Interviewer: The target is large ribosomal subunit protein uL29: MKTNKYVEELQAKSTTELNETLVAAKKELFNLRFQNATNQLDNTSRIKDVRKNIARIQTVISQKAKAAN

The starting nanobody, numbered sequentially along its chain, is: QVQLQESGGGLEQPGGSLRLSCATSGVSVGDIIIGWYRQAPGKQRELVATFGFGGRIGYADFVEGRFTISRDNAKNTVYLQMNGLRPEDTAVYYCHALEPDLETLEEVEYWGQGTQVTVSS

Here is the predicted structure of the unmutated complex.
């Protein structure tokens, strides 16, 4: 199974760091959705990438929670 | 509840300046995306400037460097400094806030009542 570099970096983070990363990613998603109108650029690709990263962060948080049992 | 109160509008000459204020209550301005829209007679409301998370600022192309948005967290207030005013800047200017729910990724929008800016020739 191939592990991309981003997921490897997430797995090295503490649960506290992962939660901070998740909040930052969610805030960036809102920045992108709201700011589409101001610069008249289509941010669709960046929005998709940020959504994927949110899902990856949530998965790693879940995995660490299970392993801590 | 979130409330937005605009002030600072008025009548100005071309080339003049105005500073709009949006006093915010019911939420910290650091926890929302906040900015300014304007609506001229017979036109659709259009975005002027935004102040987003992490200090991410955006301006509409028509601003052309003439306006500056800023945020004062201690006063819970957002400003729009408008310089080089032109007759086409004549509009009602509205403060707009977007309060996200970071759990659901949904949001609630809030609008002020507006402040009139008139630039005469």

Designer: All structures and outcomes here are a structural model's predictions, plausible but unverified by measurement.

Interviewer: The first trial pairs R56K in the binder's CDR2 with D101W in CDR3. Arg56 forms a salt bridge with target Glu28 and rests against Asn31, while Asp101 grazes target Phe30. Is binding lost?

Designer: Yes, predicted binding declines, so the starting design remains the current lead. No reliable pose emerges. Lysine may replace arginine's contacts poorly, or tryptophan may be too bulky.

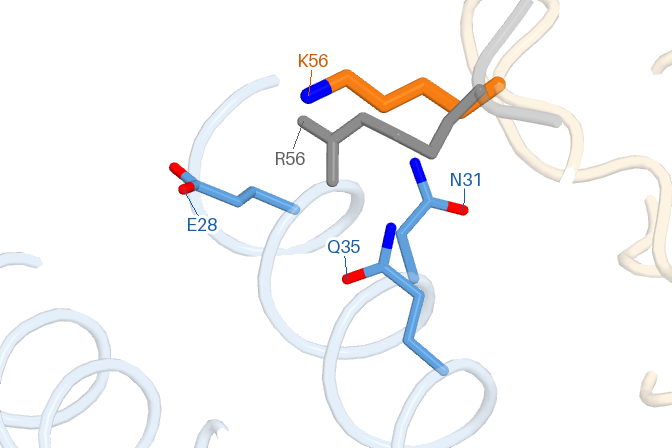
R56K near Glu28, Asn31 and Gln35, with the old side chain gray, the new one orange and target residues blue. Here and below, any dashes link polar atoms that lie close in one sampled model; the text counts only contacts that most of the models share.

Interviewer: T50A shortens a CDR2 threonine lying against target Phe34. Does the variant hold on more tightly?

Designer: Seemingly not; its modelled grip loosens. Ala50 still meets Phe34, and binder Tyr59 gains a backbone hydrogen bond to target Gln40, but binder His96 and Leu98 lose contact with Phe34. Threonine may help organize the packing around that ring.

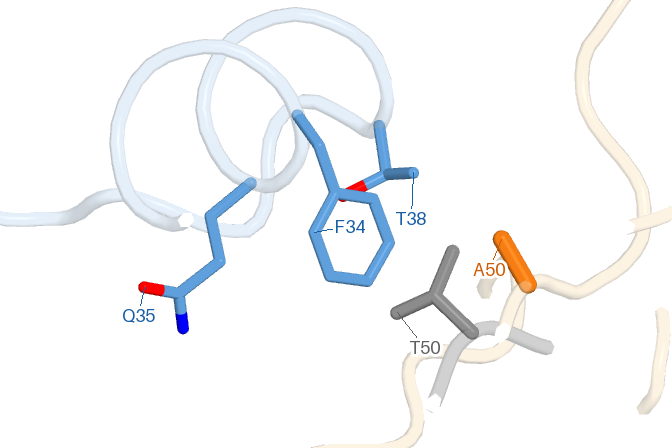
T50A with target Phe34, Gln35 and Thr38.

Interviewer: G52S changes a CDR2 glycine that brushes target Asn31, and P100Q a CDR3 proline resting on target Phe30. Which binds more tightly, this variant or the current lead?

Designer: The current lead, by prediction. The variant's placement is uncertain. Losing proline's rigid, nonpolar ring could matter, though serine may contribute.

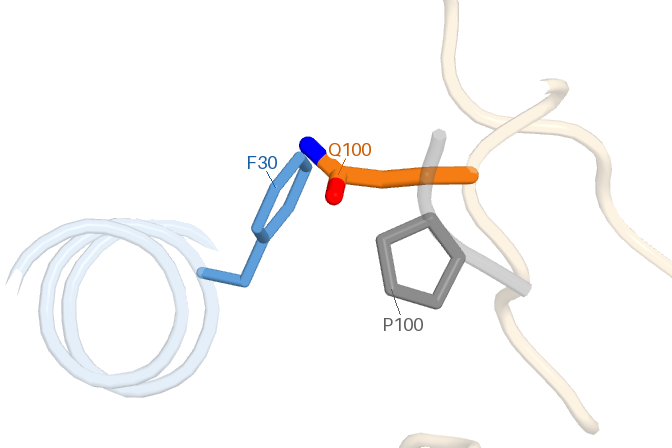
P100Q overlaid on the earlier design's pose, with target Phe30.

Interviewer: Next come I33V and L102Y. Ile33 in CDR1 contacts target Phe30 and Phe34. Leu102 in CDR3 meets target Lys26, Lys27 and Phe30, with a backbone hydrogen bond to Lys26. Improvement or regression?

Designer: A large predicted regression, with no dependable pose. Shrinking one side chain while enlarging another may spoil the fit around Phe30.

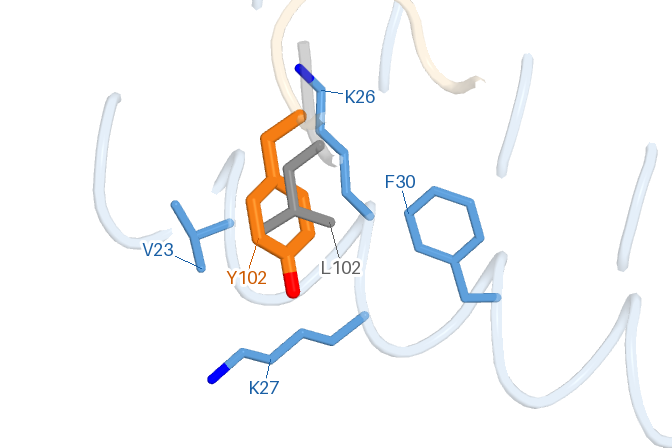
L102Y with target Val23, Lys26, Lys27 and Phe30.

Interviewer: P100H alone replaces the binder proline on target Phe30. What is the predicted consequence?

Designer: Decline. It is a steep one, and the variant cannot be placed reliably. Proline probably shapes CDR3 and offers Phe30 a compact surface that more polar histidine or glutamine cannot.

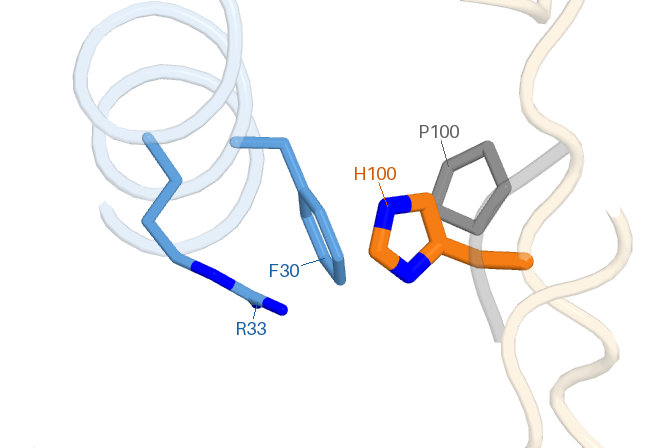
P100H overlaid on the earlier design's pose, with target Phe30 and Arg33.

Interviewer: What happens with I33G and F53E? Binder Ile33 spans both target phenylalanines. Phe53 in CDR2 covers target Lys27, Phe30 and Asn31, with a backbone hydrogen bond to Asn31.

Designer: Predicted binding gets much weaker, leaving no trustworthy pose. Both substitutions remove hydrophobic surface, and glutamate may also be repelled by target Glu28.

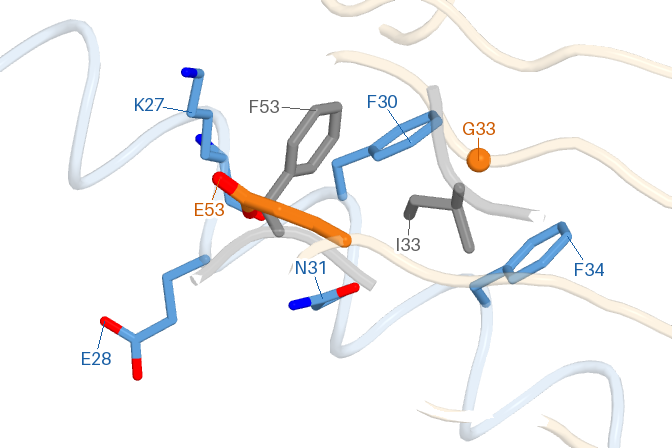
F53E and I33G with target Lys27, Glu28, Phe30, Asn31 and Phe34.

Interviewer: Gly30 in the binder's CDR1 has no stable contact with the target. Is binding lost with G30L?

Designer: No, a gain is predicted, and G30L joins the current lead. Leu30 only grazes target Lys27, and binder His96 loses contact with target Phe34, so the contacts don't explain the gain.

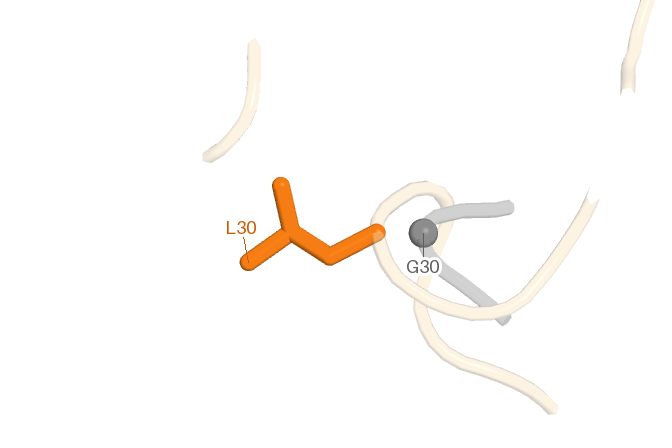
G30L, with no target residue close enough to draw.

Interviewer: I33T changes the binder isoleucine that touches target Phe30 and Phe34. Does this variant hold on more tightly?

Designer: Seemingly not; its computed grip loosens greatly, and its pose is unresolved. Threonine is also branched, but smaller and polar, which probably suits two aromatic rings poorly.

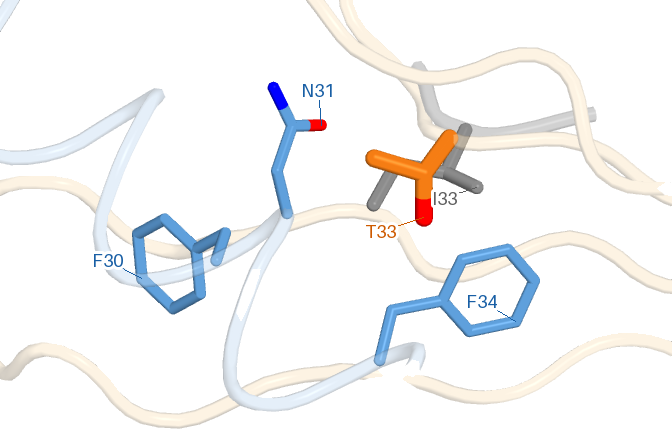
I33T with target Phe30, Asn31 and Phe34.

Interviewer: G58V replaces a CDR2 glycine just reaching target Gln40, and L102P replaces the leucine against target Lys26, Lys27 and Phe30. Which binds more tightly, variant or current lead?

Designer: The current lead, by a wide predicted margin. There is no clear pose to inspect, but proline could distort CDR3 and disrupt the backbone hydrogen bond to Lys26. Valine's effect isn't isolated.

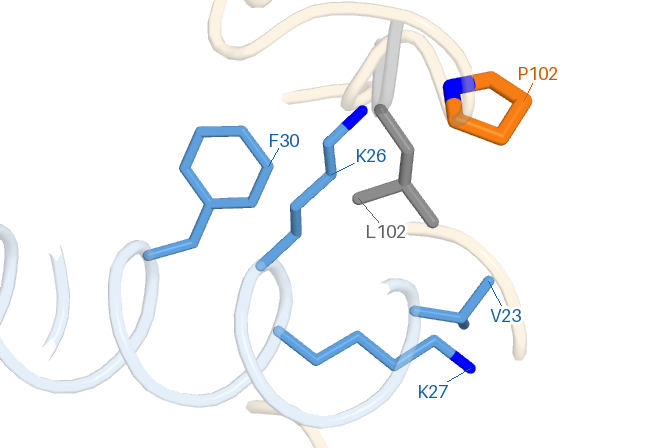
L102P with target Val23, Lys26, Lys27 and Phe30.

Interviewer: G58I alone changes that same glycine beside target Gln40. Is it an improvement or a regression?

Designer: A predicted improvement, carried forward with G30L. Ile58 lies against target Gln35 and Gln40, apparently filling space that glycine leaves empty. Since a branched side chain fits here, proline looks the likelier culprit in the previous trial.

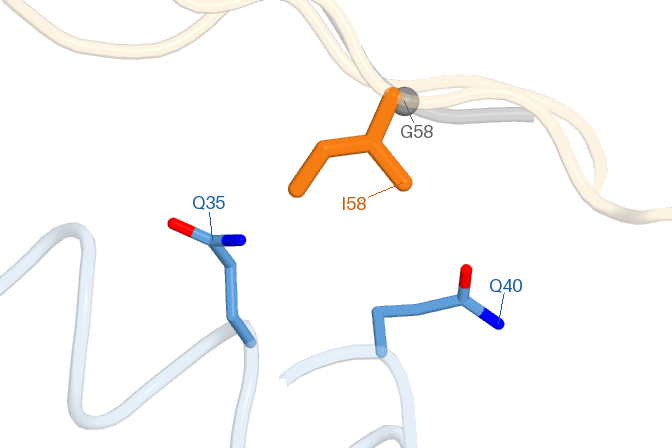
G58I with target Gln35 and Gln40.

Interviewer: Now G52L with E107Q. Binder Gly52 skims target Asn31, and Glu107 in CDR3 forms a salt bridge with target Arg33. A verdict on the expected effect?

Designer: Improvement. Both enter the current lead. Leu52 nestles against target Asn31, Phe34 and Gln35, and binder Ile58 now reaches Phe34. Gln107 only brushes target Phe30 and Arg33, binder Leu47 loses target Gln40, and binder Arg56 loses a hydrogen bond to Gln35. The added packing plausibly outweighs these losses, though neither substitution can take sole credit.

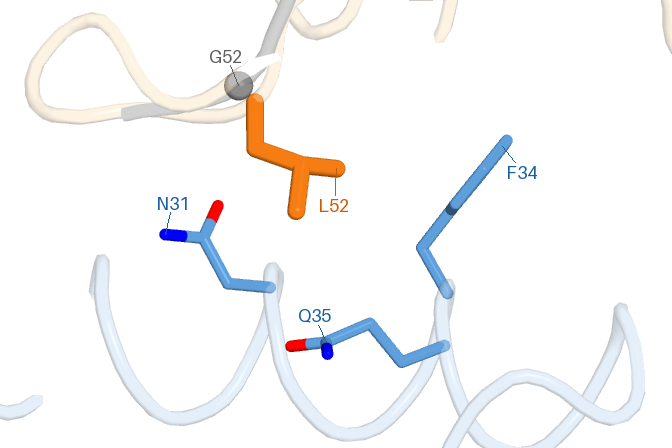
G52L with target Asn31, Phe34 and Gln35.

Interviewer: What happens if we go with D31Y and L52T? Asp31 in CDR1 lightly touches target Lys27, and binder Leu52 has the contacts you just described.

Designer: Modelled binding gets weaker. Tyr31 finds no lasting contact, Thr52 keeps target Asn31 and Phe34 but loses Gln35, and binder Leu47 comes off Phe34. Threonine may fill this space less well, although tyrosine could share the blame.

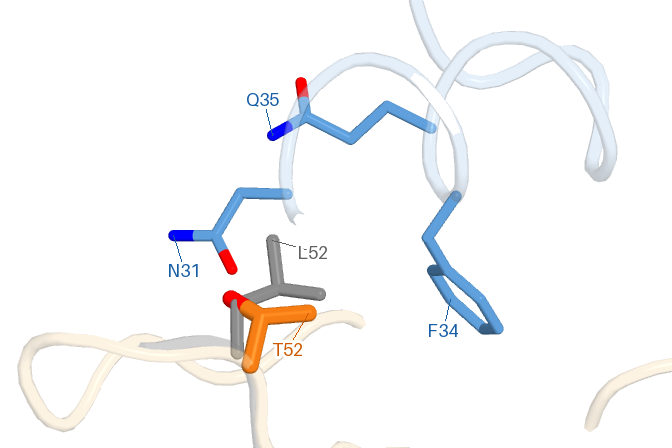
L52T with target Asn31, Phe34 and Gln35.

Interviewer: F53Y adds a hydroxyl to the binder ring on target Lys27, Phe30 and Asn31, while E103D shortens a CDR3 glutamate grazing target Lys26. Is binding lost?

Designer: Yes, it is predicted to decline. Tyr53 keeps the backbone hydrogen bond to Asn31 but loses its packing there, while Asp103 still grazes Lys26. Binder Arg56 gains a hydrogen bond to target Gln35, and binder Gln107 settles on Phe30, apparently without compensating. The hydroxyl may shift the ring, but its effect isn't isolated.

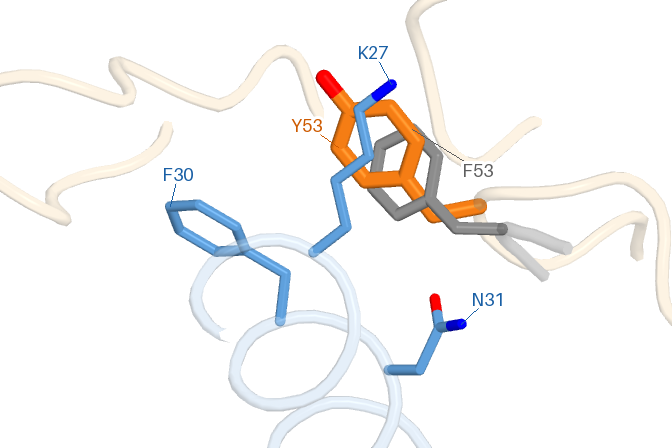
F53Y with target Lys27, Phe30 and Asn31.

Interviewer: E106D shortens a CDR3 glutamate at the edge of target Phe30. Does the variant hold on more tightly?

Designer: Seemingly not; its predicted grip stays similar, and the current lead stands. Asp106 keeps the charge and the glancing contact, so length probably matters little here.

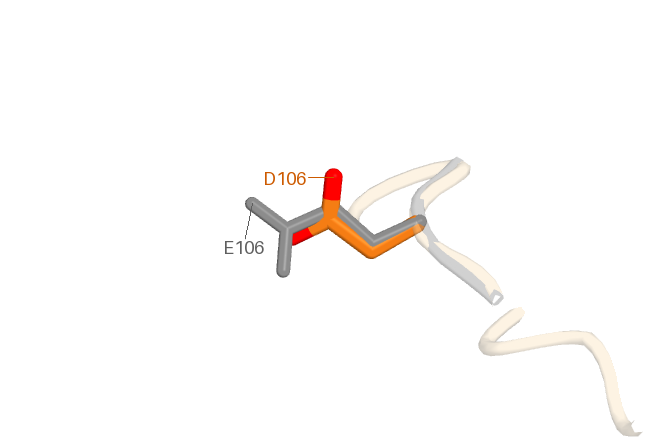
E106D, with no target residue near enough to show.

Interviewer: I33T returns on the current lead, where binder Ile33 still touches target Phe30 and Phe34. Which binds more tightly?

Designer: The current lead is expected to. Thr33 keeps Phe34 but loses Phe30, while binder Arg56 gains a hydrogen bond to target Gln35 and binder Gln107 leans on Phe30. The penalty is smaller than before, perhaps because the added CDR2 packing steadies the complex.

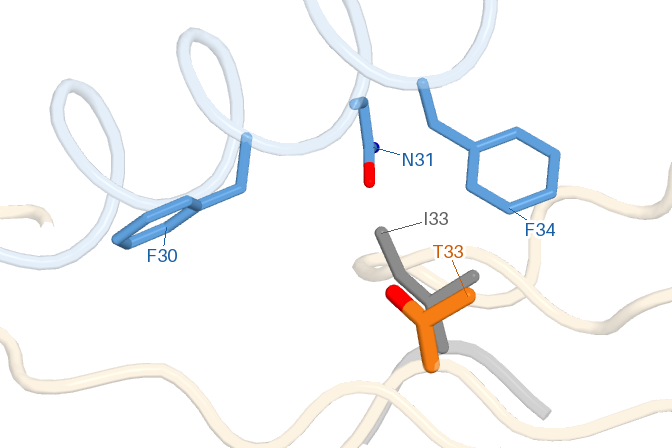
I33T beside target Phe30, Asn31 and Phe34.

Interviewer: L98G and L105I both alter CDR3. Leu98 contacts target Phe34. Leu105 contacts target Lys26 and Phe30, with a backbone hydrogen bond to Arg33. Improvement or regression?

Designer: A large computed regression. Gly98 makes no consistent contact, and Ile105 loses Phe30 while keeping Lys26 and Arg33. Binder Arg56 again gains its bond to target Gln35, but uncovering both aromatic rings probably costs far more.

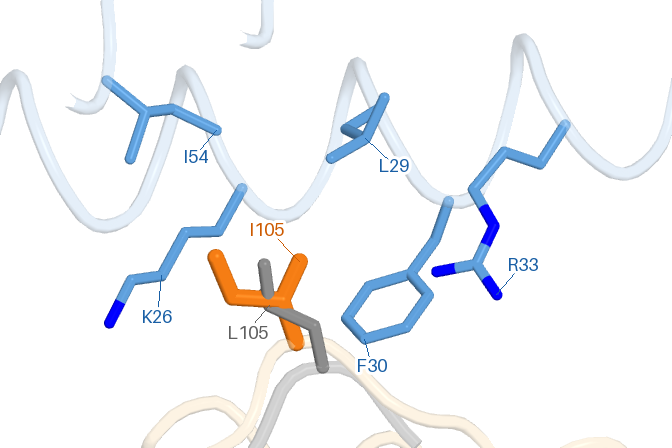
L105I with target Lys26, Leu29, Phe30, Arg33 and Ile54.

Interviewer: L98V alone trims that binder leucine on target Phe34. The predicted consequence?

Designer: None. Binding looks about the same in the model, and the current lead keeps leucine. Val98 still reaches Phe34, suggesting that a smaller hydrophobic side chain suffices.

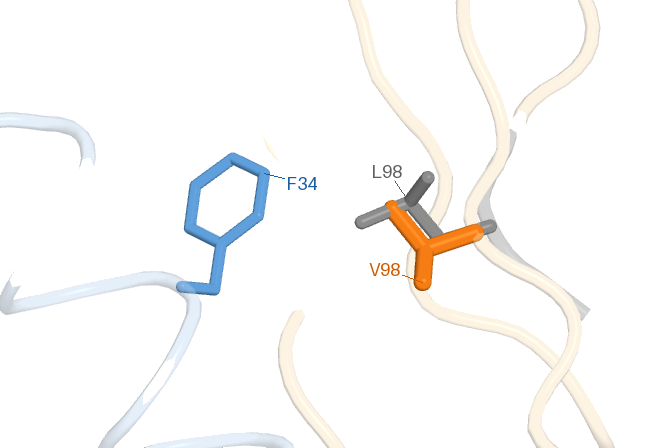
L98V with target Phe34.

Interviewer: Binder Leu102 now lies against target Val23, Lys26 and Phe30, with its backbone hydrogen bond to Lys26. What happens with L102F?

Designer: Nothing really; predicted binding is roughly unchanged, so leucine stays. Phe102 trades Val23 for target Lys27 and keeps the rest. An aromatic ring seems to fit in this design, so bulk alone may not explain the earlier result with L102Y and I33V.

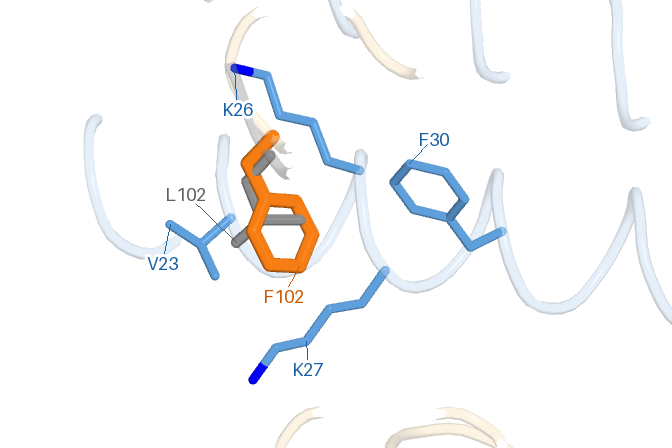
L102F with target Val23, Lys26, Lys27 and Phe30.

Interviewer: Tyr59 in CDR2 has no persistent target contact. Is binding lost with Y59L?

Designer: No, it is predicted to be preserved, and the current lead is unchanged. Leu59 makes no steady contact either, which probably explains the tolerance.

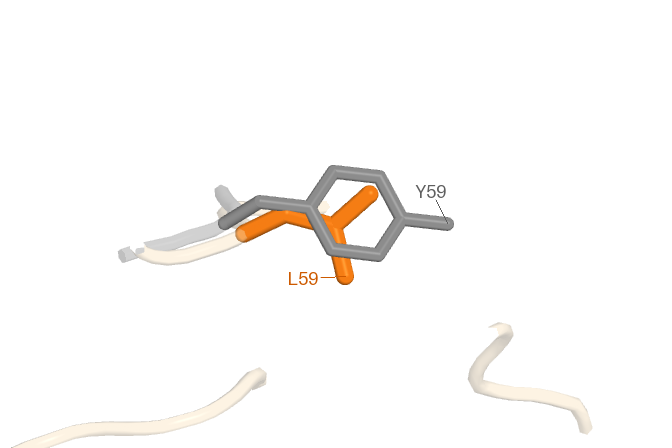
Y59L, with no target residue close enough to appear.

Interviewer: Which design comes out best overall?

Designer: The one carrying G30L, G52L, G58I and E107Q. It is predicted to bind far better than the starting design, with a confidently modelled interface.

Its sequence is: QVQLQESGGGLEQPGGSLRLSCATSGVSVLDIIIGWYRQAPGKQRELVATFLFGGRIIYADFVEGRFTISRDNAKNTVYLQMNGLRPEDTAVYYCHALEPDLETLEQVEYWGQGTQVTVSS

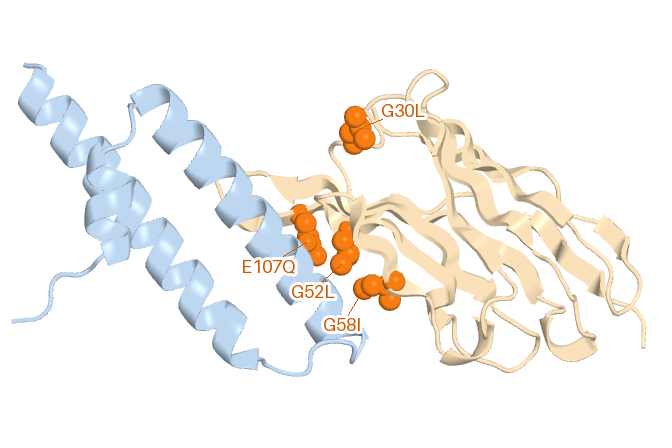
The final complex, with the target pale blue, the binder pale orange and side chains that differ from the start as orange spheres.

Interviewer: What does this target want from a binder?

Designer: The predictions favor hydrophobic cover for Phe30 and Phe34 on the target's helix. Binder Phe53, Pro100, Leu102 and Leu105 surround Phe30, binder Leu47, Thr50, Leu52, Ile58 and Leu98 surround Phe34, and Ile33 bridges both. Backbone hydrogen bonds tie binder Phe53, Leu102 and Leu105 to target Asn31, Lys26 and Arg33, respectively.

On the binder, they favor isoleucine at 33 and 58, threonine at 50, proline at 100 and, for unclear reasons, leucine at 30. Paired substitutions point less firmly to leucine at 52 and 105 and phenylalanine at 53. Valine is tolerated at 98 and phenylalanine at 102, and the salt bridge from 107 appears dispensable alongside Leu52. They disfavor shrinking position 33 or making it polar, putting polar residues at 100 and, probably, placing glutamate at 53, glycine at 98 or proline at 102.